Scientist: The surface our nanobody covers takes in a glycine-rich loop, the helix after it and a neighbouring strand, on an acylphosphatase from Spirochaetota. Numbering runs sequentially along each chain, not by an antibody scheme.

Target: MLAKSYIVTGRVQGVGFRWFVLGRARSLDITGWVRNLPDGSVEVRAEGSEAALESLESLLEKGPAGSMVRDVQSRPSSASERYHDFDITY

Starting nanobody: QVQLVESGGGSVQAGGSLRLSCAASGYTSGITEVGWFRQAPGKEREGVAALAFGGSFIYYADSVKGRFTVSLDNAKNTVYLQMNSLKPEDTALYYCAAEVLVYRNPYSSVSVLYWGQGTQVTVSA

This is the structural model for those sequences.
Amino acid sequence: MLAKSYIVTGRVQGVGFRWFVLGRARSLDITGWVRNLPDGSVEVRAEGSEAALESLESLLEKGPAGSMVRDVQSRPSSASERYHDFDITY
Amino acid sequence: QVQLVESGGGSVQAGGSLRLSCAASGYTSGITEVGWFRQAPGKEREGVAALAFGGSFIYYADSVKGRFTVSLDNAKNTVYLQMNSLKPEDTALYYCAAEVLVYRNPYSSVSVLYWGQGTQVTVSA
Repeated sequence: MLAKSYIVTGRVQGVGFRWFVLGRARSLDITGWVRNLPDGSVEVRAEGSEAALESLESLLEKGPAGSMVRDVQSRPSSASERYHDFDITY
Repeated sequence: QVQLVESGGGSVQAGGSLRLSCAASGYTSGITEVGWFRQAPGKEREGVAALAFGGSFIYYADSVKGRFTVSLDNAKNTVYLQMNSLKPEDTALYYCAAEVLVYRNPYSSVSVLYWGQGTQVTVSA
């Protein structure tokens, strides 16, 4: 199991991006959270199998209809508590 | 600055239908997303359905897909949740929440979340 954080930039707030991520993460058995950041980006914290995270990364690069993803920046996540589900945080 | 009023809750037998309304007032031009949430006794609040104004995206939780439909009436600033084929496990207090994106300047924004007070849905076996 791997843990990663992502920063997604572009036209990604106000377009359903966090709900898109929620649905896809749950179907991939990924745990963690997603939130909007004050600079207009979306932050995702994800824990799952390597294959699940690769799938999530592809989905983040595309986004839902009506979004325009400019960049997806990934980095290792800090050691923290394991999550048991995936939620939108605010 | 935004007020949300839910209505349409009530009691119904399993298999029945209800339509919830979430009427928005105040600074409604800034609303970017509206979501429906529910909380049953002893459980955590969960997102049920959501509609994004900026991108035509609609979300449904797996537990309600095919049974619930979210829609928007722009003229009335009202979001509806049509709930069909109701089951006892749909019993919960249902809330709507609206996200308003507020720009501090052209390059900086914040999300502000407004909640309604909720409407009770009770489904009897």

Colleague: Every structure and binding outcome here is a computed prediction, not an assay measurement.

Scientist: The first trial changes the binder's Tyr59 to Asn and Ser108 to Ala. Tyr59, in CDR2, packs against target Trp19 and Leu22; Ser108, in CDR3, grazes target Pro38. Is this a stronger binder?

Colleague: No, predicted weaker, with no reliable placement. Losing the ring against that hydrophobic helix face may be responsible, though neither substitution is isolated.

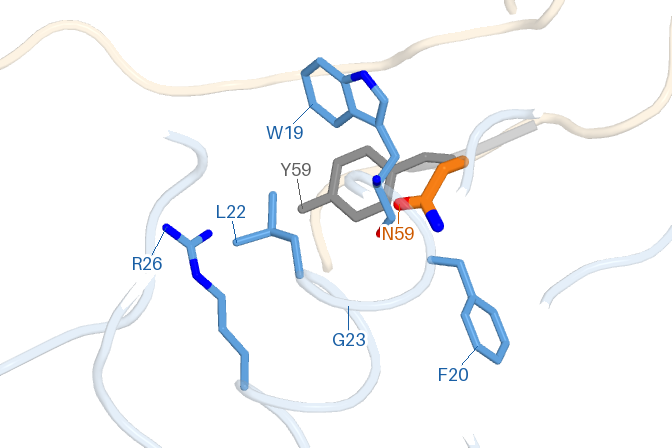
Tyr59 to Asn overlaid on the earlier pose near target Trp19 and Leu22, with the old side chain gray, the new orange and target residues blue. Throughout, dashed lines are the polar contacts of just the one model drawn; only those that persist from model to model count as bonds in the text.

Scientist: Ser109 makes a backbone hydrogen bond with target Pro38. How does Ser109 to Arg look for binding?

Colleague: Unremarkable, with predicted binding about unchanged. Arginine only brushes Pro38, so that bond seems dispensable.

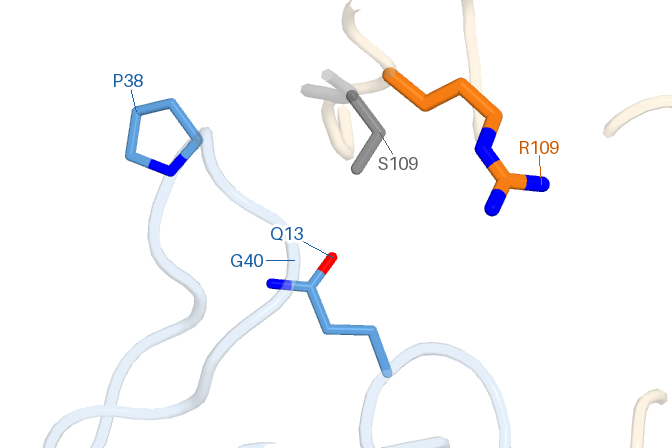
Ser109 to Arg near target Gln13, Pro38 and Gly40.

Scientist: Take Ala50 to Tyr, Leu101 to Ile and Ser109 to Gly. The originals touch target Trp19, Gln13 and Pro38, respectively. How would engagement change?

Colleague: It weakens in the prediction, and the pose becomes uncertain. Tyrosine may crowd Trp19 where CDR2's small alanine fits, but any of the three could contribute.

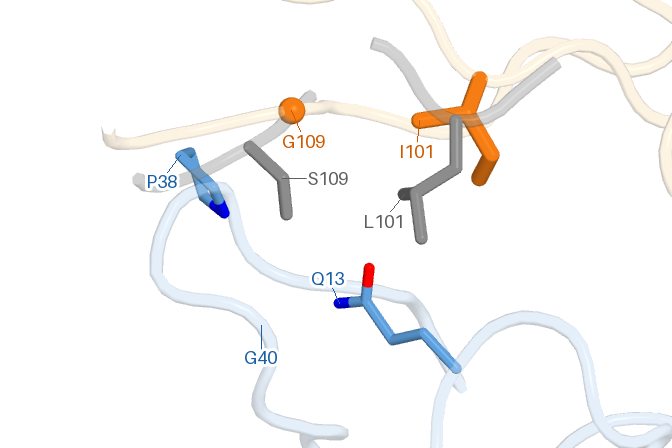
Ser109 to Gly and Leu101 to Ile near target Gln13 and Pro38.

Scientist: Glu33, in CDR1, forms a salt bridge with target Arg18 and hydrogen bonds to Trp19 and the Gly16 backbone. Does Glu33 to Gln make the binder stickier?

Colleague: No, less sticky as modelled, without a dependable pose. Glutamine keeps the shape but drops the charge, suggesting that pairing with Arg18 matters.

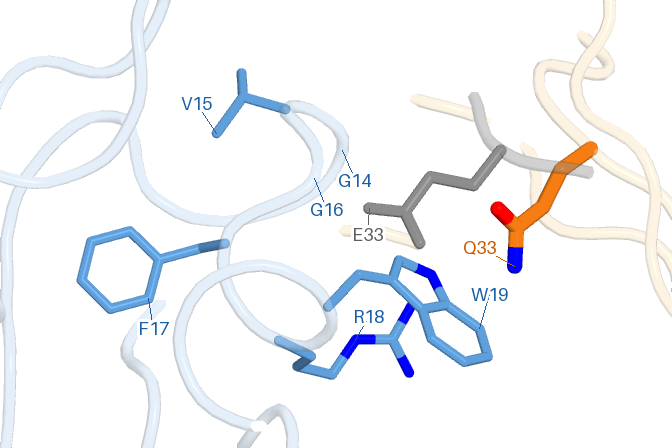
Glu33 to Gln near target Gly16, Arg18 and Trp19.

Scientist: Neighbouring Thr32 just reaches target Gly14. Is the Thr32 to Tyr variant stronger?

Colleague: No, predicted equivalent. Tyrosine packs against Gly14 and hydrogen bonds to target Asn36, but the binder shifts and Glu33 loses its Gly16 bond. Gains and losses may cancel.

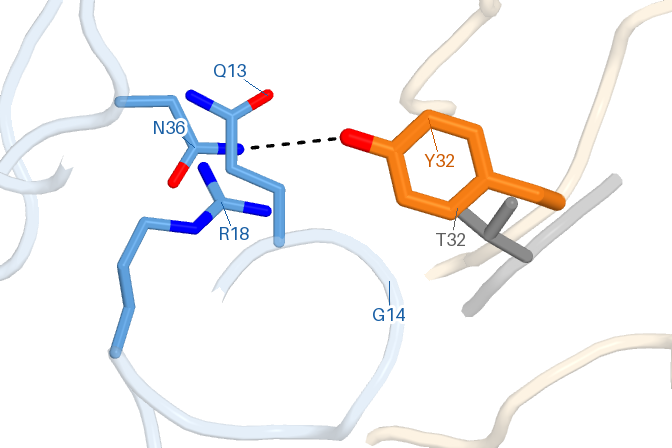
Thr32 to Tyr near target Gly14 and Asn36.

Scientist: Ser56, in CDR2, has no lasting target contact. How does Ser56 to Gly look?

Colleague: Promising: predicted binding improves, making this the best design so far. Glycine makes no steady contact either, so contacts don't explain it. Perhaps its backbone freedom suits the loop.

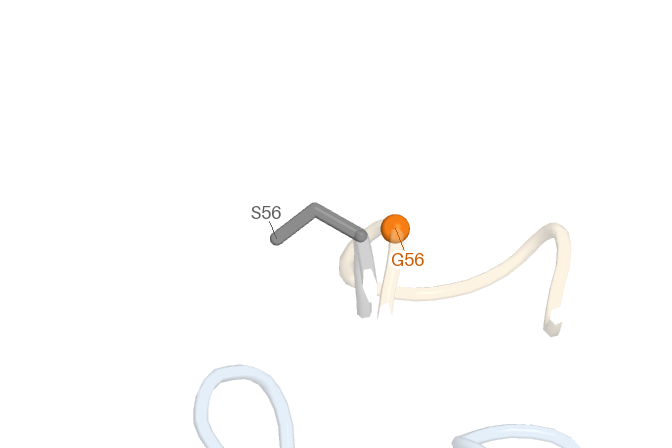
Ser56 to Gly, with no target residue close enough to draw.

Scientist: Gly55 skims target Ala65 and Gly66, and Arg104 skims Pro38. How would Gly55 to Ala with Arg104 to Ser change engagement?

Colleague: Computed engagement stays about level. The new residues lightly touch target Ala65 and Arg11, respectively. The binder shifts, apparently trading CDR2 contacts for backbone bonds from its Tyr107 to target Arg11 and Arg70.

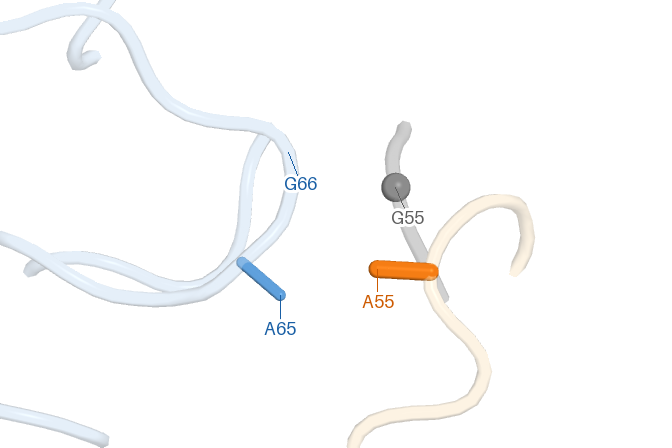
Gly55 to Ala near target Ala65 and Gly66.

Scientist: Asn105, in CDR3, makes no regular contact. Is Asn105 to Thr stickier?

Colleague: No, predicted about equally sticky, probably because threonine also stays clear of the target.

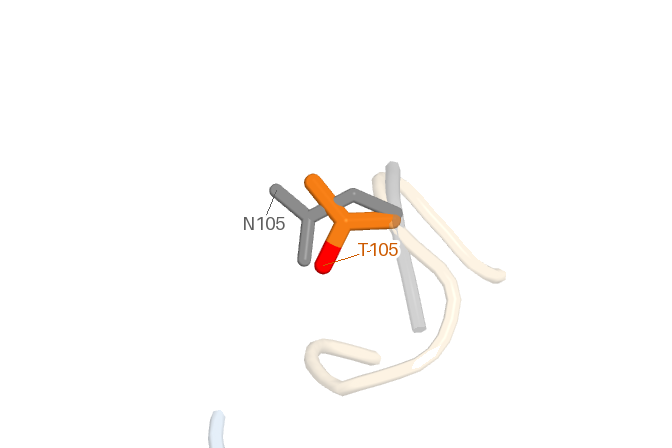
Asn105 to Thr, with no target residue within drawing range.

Scientist: Back at Thr32, on the edge of target Gly14, does Thr32 to Ser bind more strongly?

Colleague: No, it is modelled as equivalent. Serine settles against Gly14, while hydrogen bonds elsewhere come and go, seemingly without net benefit.

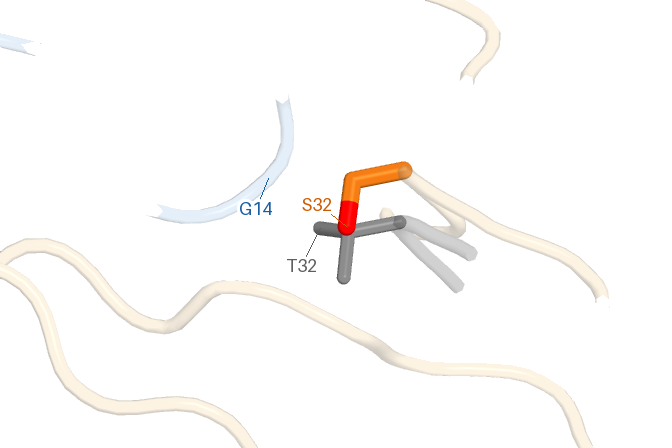
Thr32 to Ser beside target Gly14.

Scientist: Phe57, in CDR2, rests on target Gly16, Trp19, Phe20 and Pro64; Ser109 bonds to target Gln13 and Pro38. How does Phe57 to Glu with Ser109 to Leu look?

Colleague: Very poor; predicted binding deteriorates sharply, and no convincing pose emerges. Burying a charge against aromatic rings is probably costly, although the leucine may share responsibility.

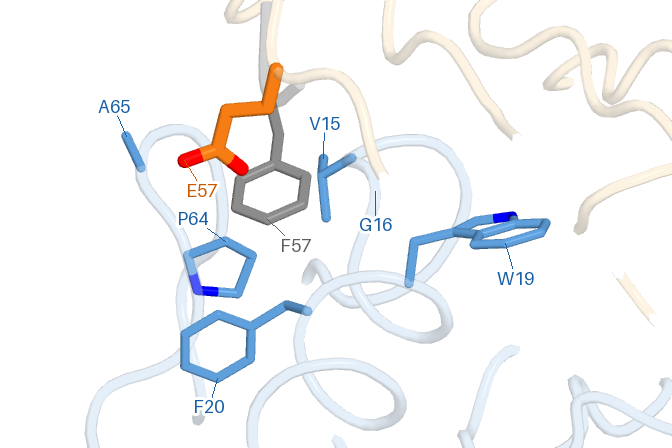
Phe57 to Glu near target Trp19, Phe20 and Pro64.

Scientist: Now combine Thr32 to Ser, Tyr107 to Asp and Leu113 to Asp. Thr32 grazes target Gly14; in CDR3, Tyr107 grazes target Pro38 and Asp39, and Leu113 lies against Tyr90. What happens to engagement?

Colleague: It strengthens greatly in the prediction, and all three carry forward. The binder shifts, with Ser32 against Gly14. Asp107 bonds through its backbone to target Arg11 and Arg70, while Asp113 keeps Tyr90 and adds a salt bridge with target Arg18. The binder's framework Phe37 gains target Ile88 and Tyr90.

Ser32 alone changes little, so the aspartates plausibly matter, complementing an arginine-rich surface. Their shares can't be separated.

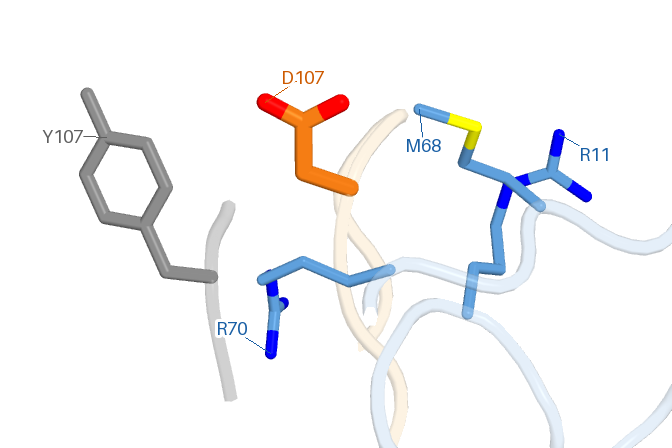
Tyr107 to Asp near target Arg11, Met68 and Arg70, with the old binder overlaid on the new pose.

Scientist: Consider Val102 to Leu, Ser109 to Gly and Asp113 to Leu. Val102 has no steady partner, Ser109 bonds to the target's Val12 and Gln13 backbone, and Asp113 pairs with Arg18. Stickier?

Colleague: No, predicted less sticky. Leu102 finds no partner, Gly109 loses those bonds, and Leu113 keeps Tyr90 but not the salt bridge. Either polar loss could explain it.

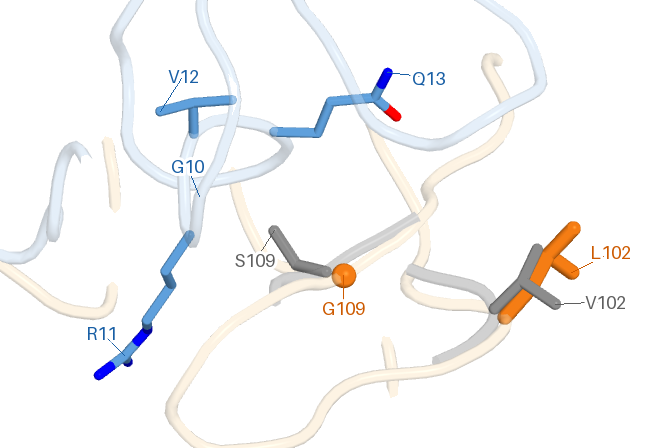
Ser109 to Gly and Val102 to Leu near target Val12 and Gln13.

Scientist: Asn105 now brushes target Arg11. Is the Asn105 to Tyr variant stronger than the best design so far?

Colleague: No, about the same by prediction. Tyrosine also just brushes Arg11, so its ring seems to go unused.

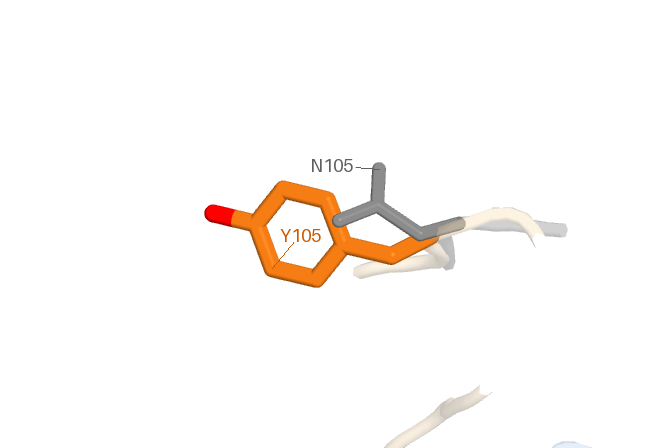
Asn105 to Tyr, with no target residue near enough to show.

Scientist: How about Phe57 to His, Tyr59 to Lys and Leu101 to Ile? Phe57 contacts target Trp19 and Phe20. Tyr59 covers target Trp19, Leu22 and Gly23 and hydrogen bonds to Arg26. Leu101 touches target Gly14.

Colleague: Very poor; modelled binding falls steeply, with no trustworthy placement. Both CDR2 replacements are more polar, and lysine would bring positive charge near Arg26. Those are likely causes, though none is isolated.

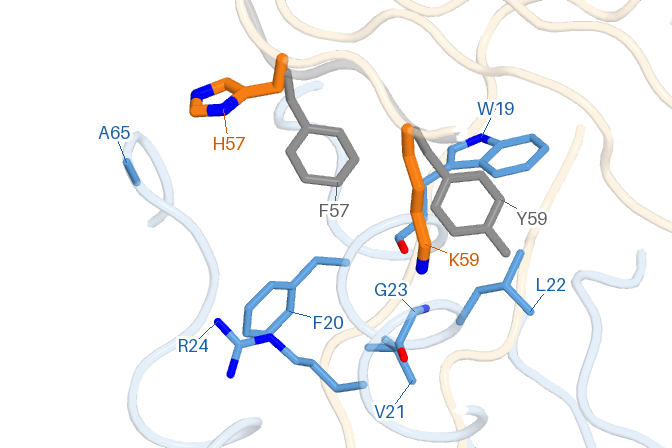
Tyr59 to Lys and Phe57 to His overlaid on the earlier pose near target Trp19, Phe20 and Leu22.

Scientist: Tyr59 has those same helix contacts, and Ser108 skirts target Gly10, Arg11 and Arg70. How would Tyr59 to Trp with Ser108 to Trp change engagement?

Colleague: Predicted engagement weakens. Trp59 keeps Trp19 and Leu22 but loses Gly23 and the Arg26 bond, while Trp108 makes only glancing contact. Tyrosine's shape and hydroxyl may both count, though Trp108 could also hurt.

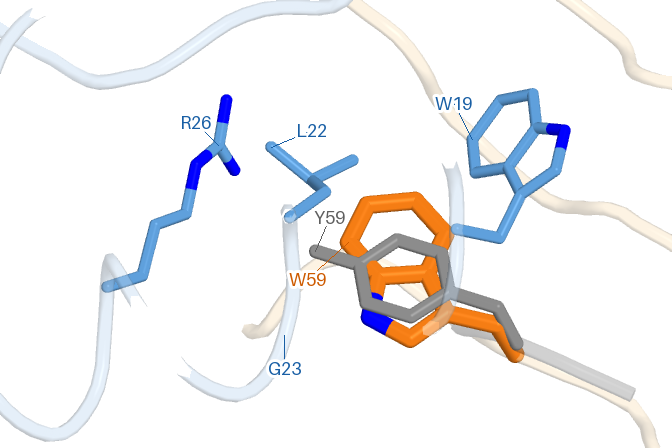
Tyr59 to Trp near target Trp19, Leu22, Gly23 and Arg26.

Scientist: Asn105 grazes target Arg11, and Pro106 bonds to it through the backbone. Does Asn105 to Thr with Pro106 to Ala make the binder stickier?

Colleague: Yes, stickier as computed, and both are kept. Both backbones now bond to Arg11. Removing proline's constraint may let the loop settle, but threonine's neutral trial alone used the earlier pose, so credit remains shared.

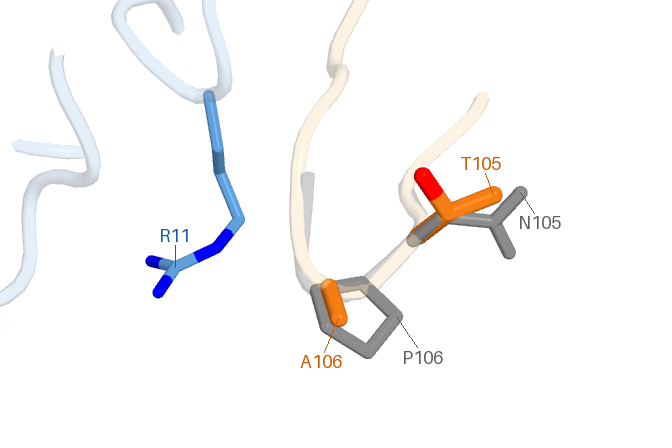
Pro106 to Ala and Asn105 to Thr beside target Arg11.

Scientist: Asp107 bonds to target Arg11 and Arg70 and packs against Met68; Val110 lightly touches target Gln13 and Pro38 through Gly40. Is Asp107 to Gly with Val110 to Ile stronger?

Colleague: No, predicted weaker. Ile110 packs against Pro38 and Asp39, but Gly107 loses steady contact. Although those bonds use the backbone, aspartate may help hold it in position.

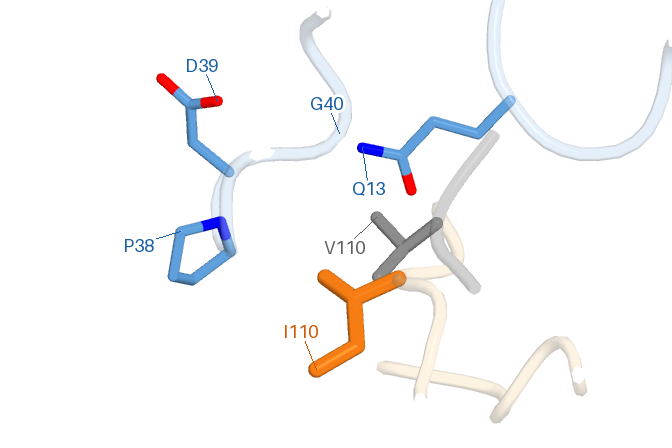
Val110 to Ile near target Pro38 and Asp39.

Scientist: Ala52, in CDR2, only just meets target Gly16. How does Ala52 to Ser look?

Colleague: Promising: predicted binding improves, and it is kept. Serine brushes target Val15 and Gly16, and the binder's Phe57 regains packing against Gly16. Subtle loop repositioning could be responsible, but the contacts offer little explanation.

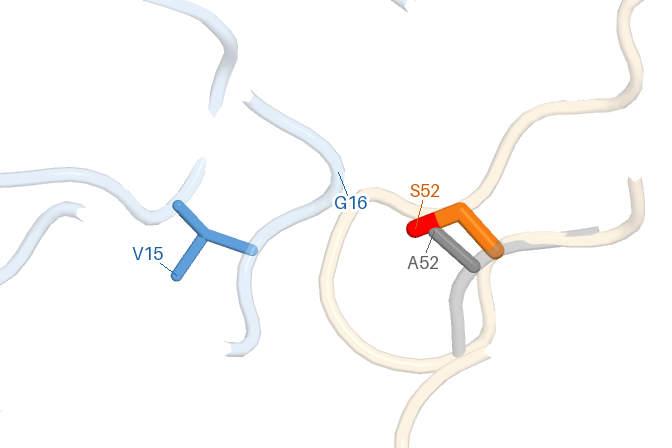
Ala52 to Ser near target Val15 and Gly16.

Scientist: Which design is best overall?

Colleague: That one, with a confidently modelled interface and far better predicted binding than the start. It carries Ser32, Ser52, Gly56, Thr105, Ala106, Asp107 and Asp113.

Final nanobody: QVQLVESGGGSVQAGGSLRLSCAASGYTSGISEVGWFRQAPGKEREGVAALSFGGGFIYYADSVKGRFTVSLDNAKNTVYLQMNSLKPEDTALYYCAAEVLVYRTADSSVSVDYWGQGTQVTVSA

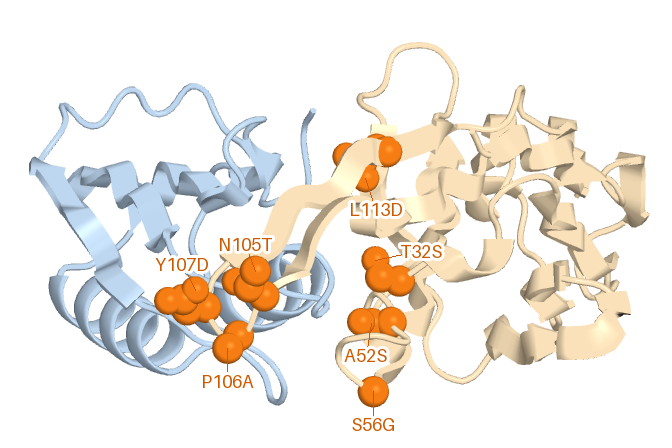
The final complex, target pale blue and binder pale orange, with side chains that differ from the start as orange spheres.

Scientist: So what does this target want from a binder?

Colleague: The predictions favor acidic side chains around target Arg18, supplied by the binder's Glu33, Glu99 and Asp113. They favor aromatic cover for target Trp19 from Phe37, Phe57 and Tyr59, with tyrosine also reaching Arg26 and a small Ala50 alongside. In CDR3, they favor Thr105, Ala106 and Asp107 presenting their backbones to target Arg11, and small polar Ser109 and Ser111 bonding around target Gln13. In CDR2, they prefer Ser52 and Gly56.

They argue against neutralizing Glu33. Less certainly, since those substitutions come in groups, they argue against polar or charged replacements at 57 and 59, extra bulk at 50 or 59, and giving up the aspartates at 107 and 113.